A tryptophan on a β-strand, with a threonine, a proline and a tyrosine nearby, marks the center of this site on the OmpR/PhoB-type domain-containing protein from Novosphingobium. The binder is a nanobody that meets it with both CDR loops and framework. All structures here, and the direction of every change in binding, come from computation and have not been checked by experiment.

Target sequence: MSARCPHCSGNIAEGAPVTRGKWWLGPSLTYYDGEQITLPRAHSRTLYAIAYANGEPVTHNDLPNSSASSLAGHIRALRRTFGDRLPIRGFGNRGFVWDARA

Starting nanobody: EVQLVESGGGLVQPGGSLTLSCAASGFTISNYSSAWYRQAPGKKRELVAGIYNNGEIYYMDSVKGRFTISRDNAKNSVYLQMNSLRAEDTAVYYCATLYVSGGEEKLVWGQGTLVTVSS

Modelled complex:
Amino acid sequence: MSARCPHCSGNIAEGAPVTRGKWWLGPSLTYYDGEQITLPRAHSRTLYAIAYANGEPVTHNDLPNSSASSLAGHIRALRRTFGDRLPIRGFGNRGFVWDARA
Amino acid sequence: EVQLVESGGGLVQPGGSLTLSCAASGFTISNYSSAWYRQAPGKKRELVAGIYNNGEIYYMDSVKGRFTISRDNAKNSVYLQMNSLRAEDTAVYYCATLYVSGGEEKLVWGQGTLVTVSS
């Protein structure tokens, strides 16, 4: 899977993982505090894209085969999985950002 | 074949110090994020310290100020300097690197090195 991130000054490269604190993330890989978490592929891509953007807003236009409602659904599912650990907050009109300080 | 090998573990008194080493082979360790994890008997593995390719250095709260993670690119190695050791630091320590080859993510682990802090 390859997606373009218009807010990151370039494309999200396949296999270019990110590390943010306890989060070790790839497009299909999720580790939190040393524990591997299996997520549906679409949810893993959403989580990765938001972490990759590192504070820049992500909307459904930044994700493959996505709509505003499906992105919101992914975020709800991620919040069910990770609870208060999930450092994603809403931003503007239908956007989400990585905010490790919240 | 990519590989991480830890060394430097041992038995030490409370208040003592140890340096753990993690030597990488088959890849250039400075291109990737690396960390030390630990696992004590009966407990979940936990992230202790990380030295990441985005410049971030991370420490868990209980080791901040006592442990220092560092990297020596010439030796292709990552280190964990552990000072003011406590019984609670007793664990097997693992080096891990988030490695990518051919577009696939691979979390590479070493075999671990035992640290025992005991009177």

Substitutions are always in the nanobody, and each candidate is built on and compared with the incumbent, the best design so far.

What follows from A35G, which removes a CDR1 methyl group resting against the target's W24? Predicted affinity is much higher, and this candidate becomes the incumbent. G35 hardly reaches W24, but the binder's A96 now meets it, while framework L47 leaves the target's K22. Removing the methyl probably lets the indole settle deeper into the nanobody.

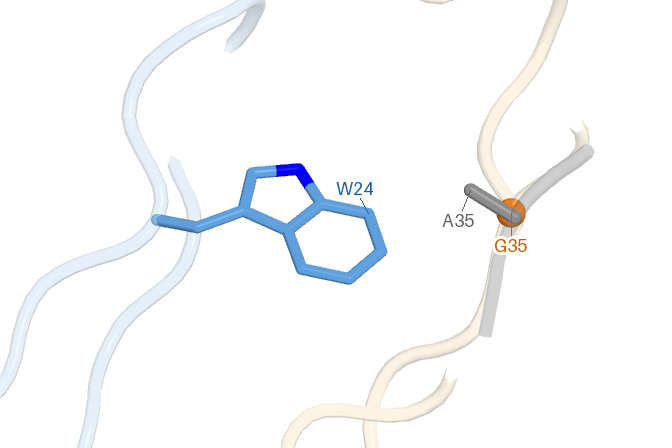
A35G beside W24, with the old side chain in gray, the new in orange and the target in blue. Dashes in these pictures mark polar contacts in a single prediction; a bond that most other predictions lack is treated as absent in the text.

How does T97F/L98N fare in CDR3, where T97 only grazes the target's W24 and L98 lies against P17, W24 and L29? The predicted effect is strongly negative, and no reliable bound arrangement emerges. A polar amide may suit this hydrophobic patch poorly, although the bulky phenylalanine could also be responsible.

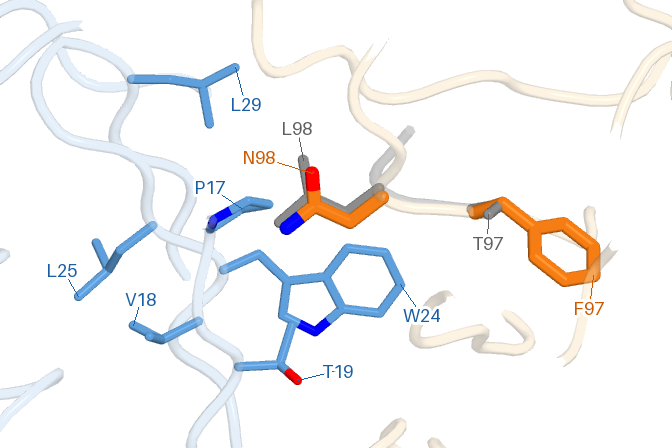
T97F/L98N laid onto the incumbent's pose, near target P17, W24 and L29.

Does S34T/G103S matter, given that S34 just brushes the target's W24 and G103 its A13? Predicted affinity is essentially unchanged, so the incumbent stays. T34 remains marginal and S103 has no lasting contact. Some packing shifts elsewhere, but both positions seem peripheral.

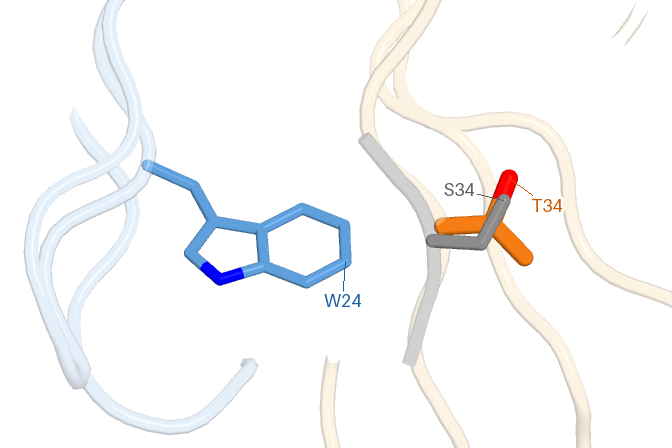
S34T near the target's W24.

What about G35N/E56D, replacing the glycine beside the target's W24 and shortening a CDR2 glutamate that hydrogen-bonds to the backbone of its G21? The pair is expected to reduce affinity greatly, and the complex cannot be modelled with confidence. Asparagine may crowd the indole, aspartate may fall short of G21, or both.

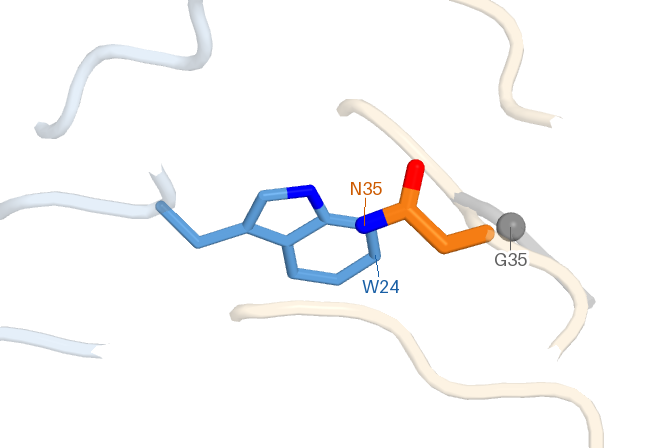
G35N superimposed on the incumbent's pose, beside target W24.

The binder's Y52 lies against the target's T19, G21 and W24, hydrogen-bonding to W24 and the G21 backbone; what does Y52D do? Predicted affinity stays about level, and the substitution is not kept. D52 scarcely reaches T19, and the binder's E56 loses its bond to G21. New packing may compensate: the binder's Y32, L98 and V100 pick up the target's P17, L25 and A16, respectively.

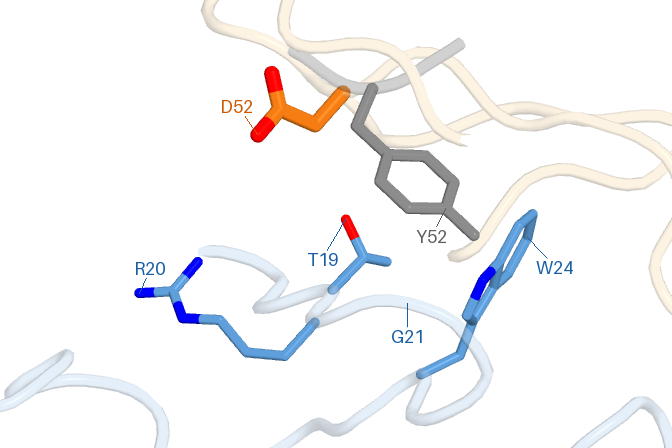
Y52D with target T19, R20, G21 and W24.

What happens with L98F/L107K, when both CDR3 leucines touch the target's W24, with L98 also on P17 and L29, and L107 on Y31? Predicted affinity decreases sharply, with no trustworthy placement of the nanobody. A charge against aromatic rings or extra bulk at position 98 could each disrupt the hydrophobic center.

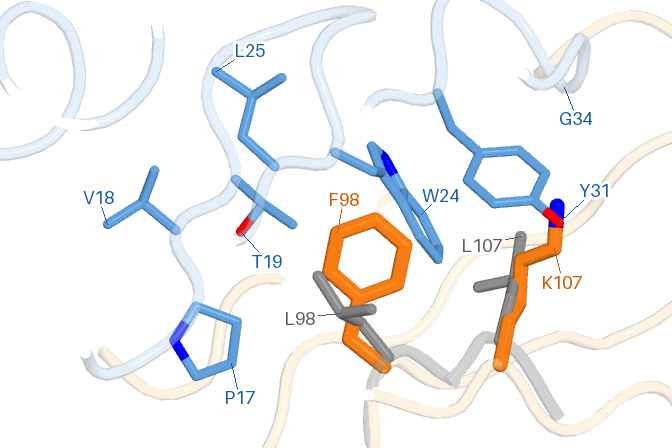
L98F/L107K laid onto the incumbent's pose, near target P17, W24 and Y31.

How does S33T play out, adding a methyl to a CDR1 serine that touches and hydrogen-bonds to the target's T19? Predicted affinity is much lower. T33 keeps that bond and reaches W24, but the binder's Y52 stops packing against the target's G21, E56 loses its bond there, and A96 leaves W24. The branched side chain seems to push its neighbors out of register.

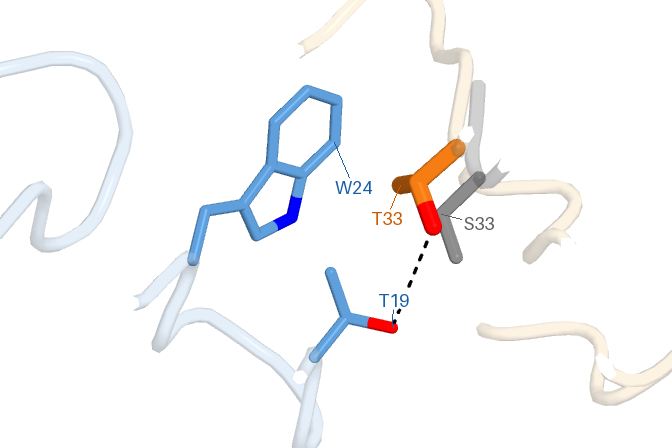
S33T beside target T19 and W24.

What comes of Y52M, which puts a flexible thioether in place of the ring contacting the target's T19, G21 and W24? It is expected to reduce affinity greatly, and no dependable pose is found. Methionine cannot reproduce tyrosine's hydrogen bonds, but aspartate lost them too and was tolerated, so that alone is no explanation.

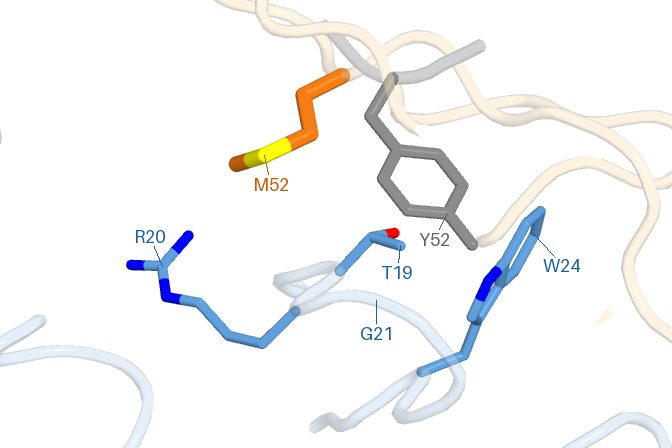
Y52M with target T19, R20, G21 and W24.

How does S33T/G103D compare, altering both the serine bonded to the target's T19 and the glycine skimming its A13? The predicted effect is strongly negative. D103 finds no steady partner, while T33 again reaches W24, and the hydrogen bonds from binder Y52 to W24 and from E56 to G21 disappear. Since S33T alone did similar harm, it is the likely cause.

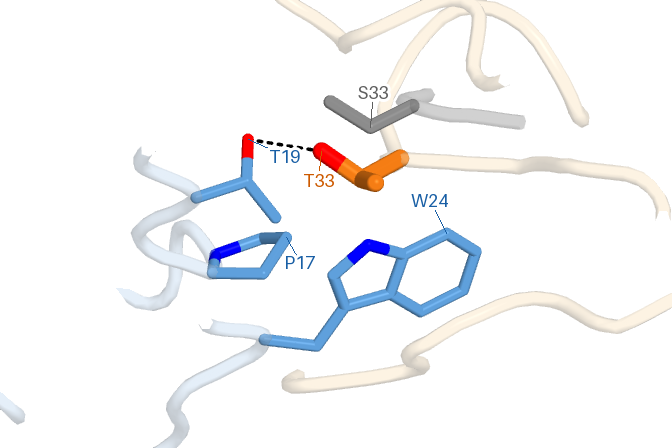
S33T among target P17, T19 and W24.

What if Y52H offers a smaller ring where tyrosine meets the target's T19, G21 and W24? Predicted affinity decreases steeply. H52 rests on V18 instead, and the binder's S33 and E56 lose their bonds to T19 and G21. Histidine apparently favors a different seating of this edge of the interface.

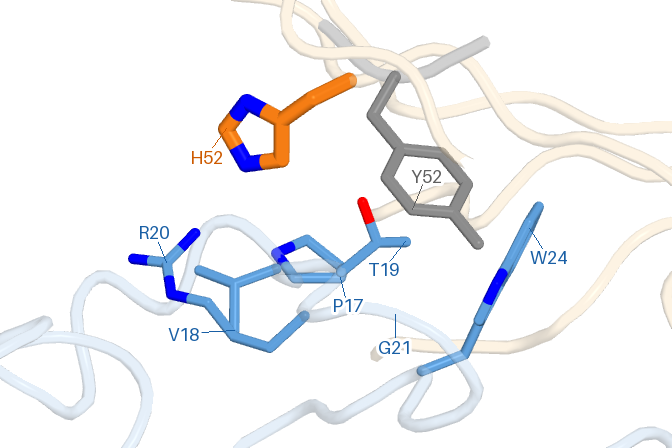
Y52H with target V18, T19, G21 and W24.

In CDR3, V100 touches the target's P17, and E105 its G26 and L29; how does V100T/E105P fare? Predicted affinity increases, making this the incumbent. T100 stays on P17, P105 fits against P17, G26 and P27, and the binder's E104 gains a hydrogen bond to the backbone of target S28. Proline may stiffen the loop usefully, though the two substitutions cannot be credited separately.

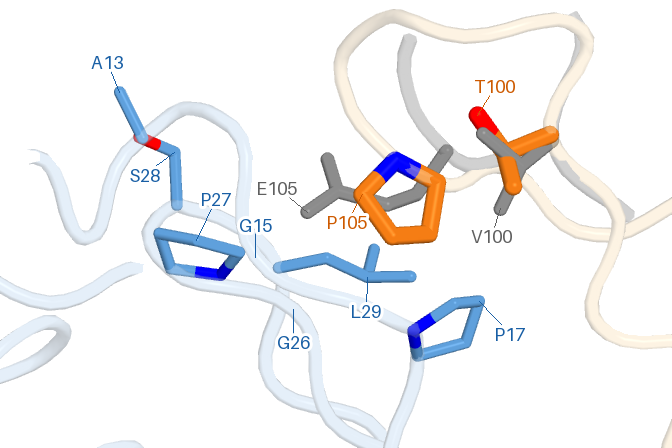
V100T/E105P near target P17, G26, P27 and S28.

What does P105Y/L107F bring, placing aromatics where proline meets the target's P17, G26 and P27 and leucine meets W24 and Y31? Predicted affinity is far lower. Y105 adds packing with A16 and L29 and bonds to the G15 backbone, while F107 keeps leucine's partners. However, the binder's A96 leaves W24 and E104 releases S28, suggesting that the added bulk disturbs the fit.

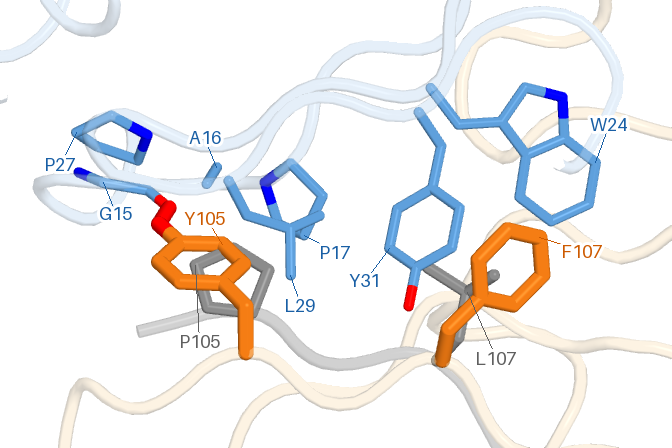
P105Y/L107F with target G15, P17, W24 and Y31.

And S34F/P105M, changing a serine at the fringe of the target's W24 and the proline on its P17, G26 and P27? The predicted effect is about neutral, and the incumbent stands. F34 still hardly contacts W24, so it probably points away. M105 trades P27 for L29, and new packing elsewhere may offset the loss of the binder's E104 hydrogen bond.

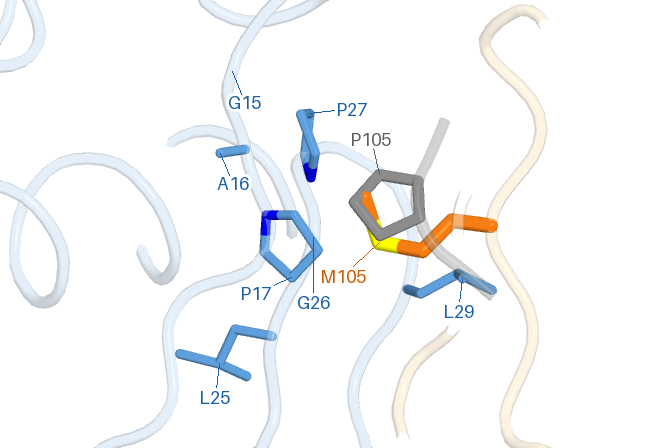
P105M near target P17, G26, P27 and L29.

What results from E56D/Y58Q in CDR2, where E56 bonds to the target's G21 backbone and Y58 covers G21 and K22? The pair is expected to reduce affinity substantially. D56 makes no stable contact and Q58 retains only G21, although framework Y37 gains a hydrogen bond to W24. The hold on this turn plausibly depends on glutamate's reach, tyrosine's broad face, or both.

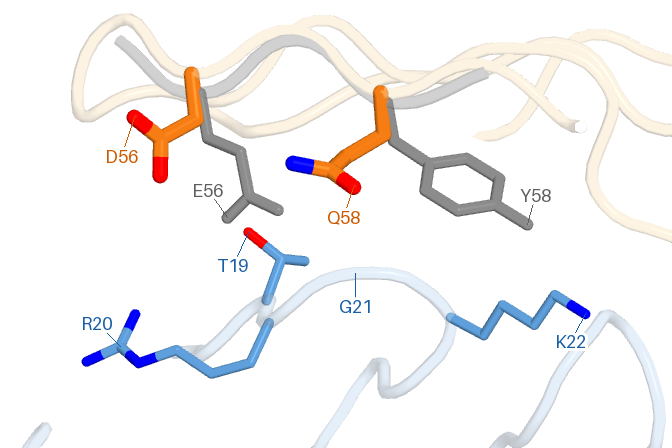
E56D/Y58Q beside target G21 and K22.

Where does P105E/L107I lead, restoring glutamate in place of the proline on the target's P17, G26 and P27 and reshaping the leucine on W24 and Y31? It is expected to enhance affinity and becomes the incumbent. E105 lies against G26 and L29 and hydrogen-bonds to the S28 side chain and the S28 and L29 backbone, while the binder's E104 lets go. I107 keeps W24 and Y31. The earlier E105 lacked these bonds, so I107 or T100 may help position it.

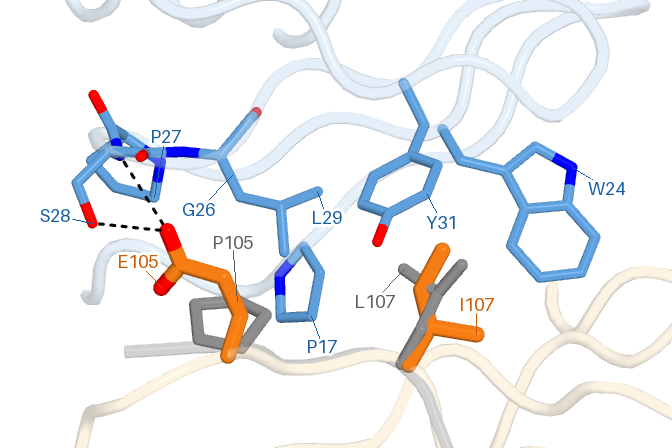
P105E/L107I with target W24, S28, L29 and Y31.

What of S33G/Y52W, shrinking the serine bonded to the target's T19 while enlarging the ring on T19, G21 and W24? Predicted affinity is much lower. G33 nearly loses T19, and W52 shifts onto T19 and R20, bonding to the T19 backbone. The binder's E56 bond to G21 also goes, so CDR2 appears displaced.

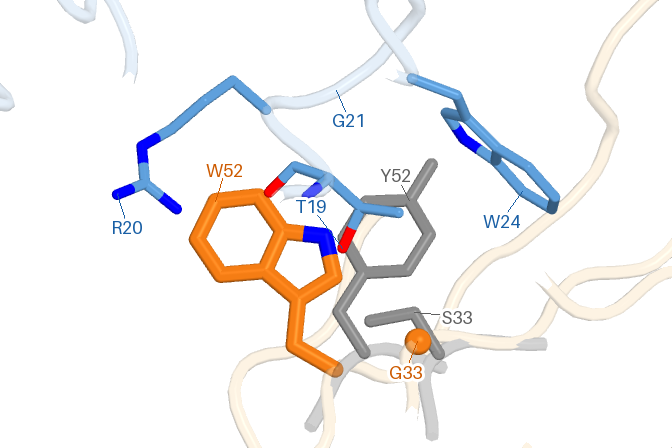
S33G/Y52W among target T19, R20, G21 and W24.

How does A96M/E105M turn out, given that A96 touches the target's W24 and E105 bonds to its S28 and L29? Predicted affinity decreases markedly. M96 reaches W24 and Y31, but the binder's I107 loses W24, and M105 rests on P17 and G26 without hydrogen bonds. Crowding at the center and loss of the polar anchor are both plausible causes.

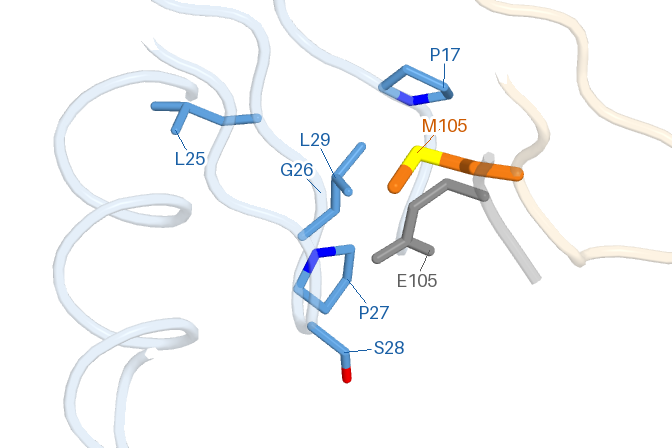
E105M near target P17, G26, S28 and L29.

What does N54D/S101E change, when N54 in CDR2 only skirts the target's T19 and R20 and S101 in CDR3 has no regular partner? Predicted affinity is about the same, and the incumbent remains. D54 forms a salt bridge with R20, while E101 stays unengaged. An ion pair at the rim may barely repay the cost of shedding water.

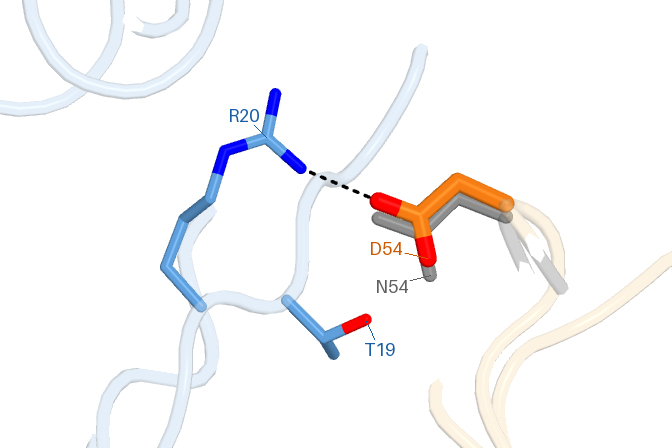
N54D beside target T19 and R20.

The best design overall carries A35G/V100T/L107I, with position 105 back at its original glutamate. Its interface is modelled with confidence, and its predicted affinity is far higher than that of the start.

Final nanobody: EVQLVESGGGLVQPGGSLTLSCAASGFTISNYSSGWYRQAPGKKRELVAGIYNNGEIYYMDSVKGRFTISRDNAKNSVYLQMNSLRAEDTAVYYCATLYTSGGEEKIVWGQGTLVTVSS

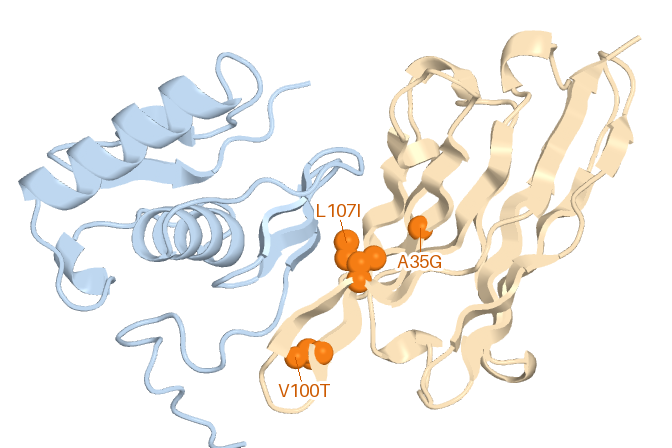
The final complex, with the target in pale blue, the binder in pale orange and side chains that differ from the start as orange spheres.

The predictions favor a binder that gives the target's W24 room within a hydrophobic surround: glycine at 35, a small A96, aliphatic L98 and I107, and framework Y37. On one flank, they favor an unbranched S33 bonded to the target's T19, with Y52, E56 and Y58 holding the turn at its G21 and K22. Aspartate is the only replacement tried at 52 that is tolerated. On the other flank, they favor T100 against the target's P17 and a glutamate at 105 bonded to its S28 and L29.

They disfavor threonine at 33 and methionine or histidine at 52. With less certainty, because the substitutions came in pairs, they also argue against bulkier or polar side chains around W24 and a shorter acid at 56. Extra contacts or a salt bridge at the rim do not by themselves raise predicted affinity.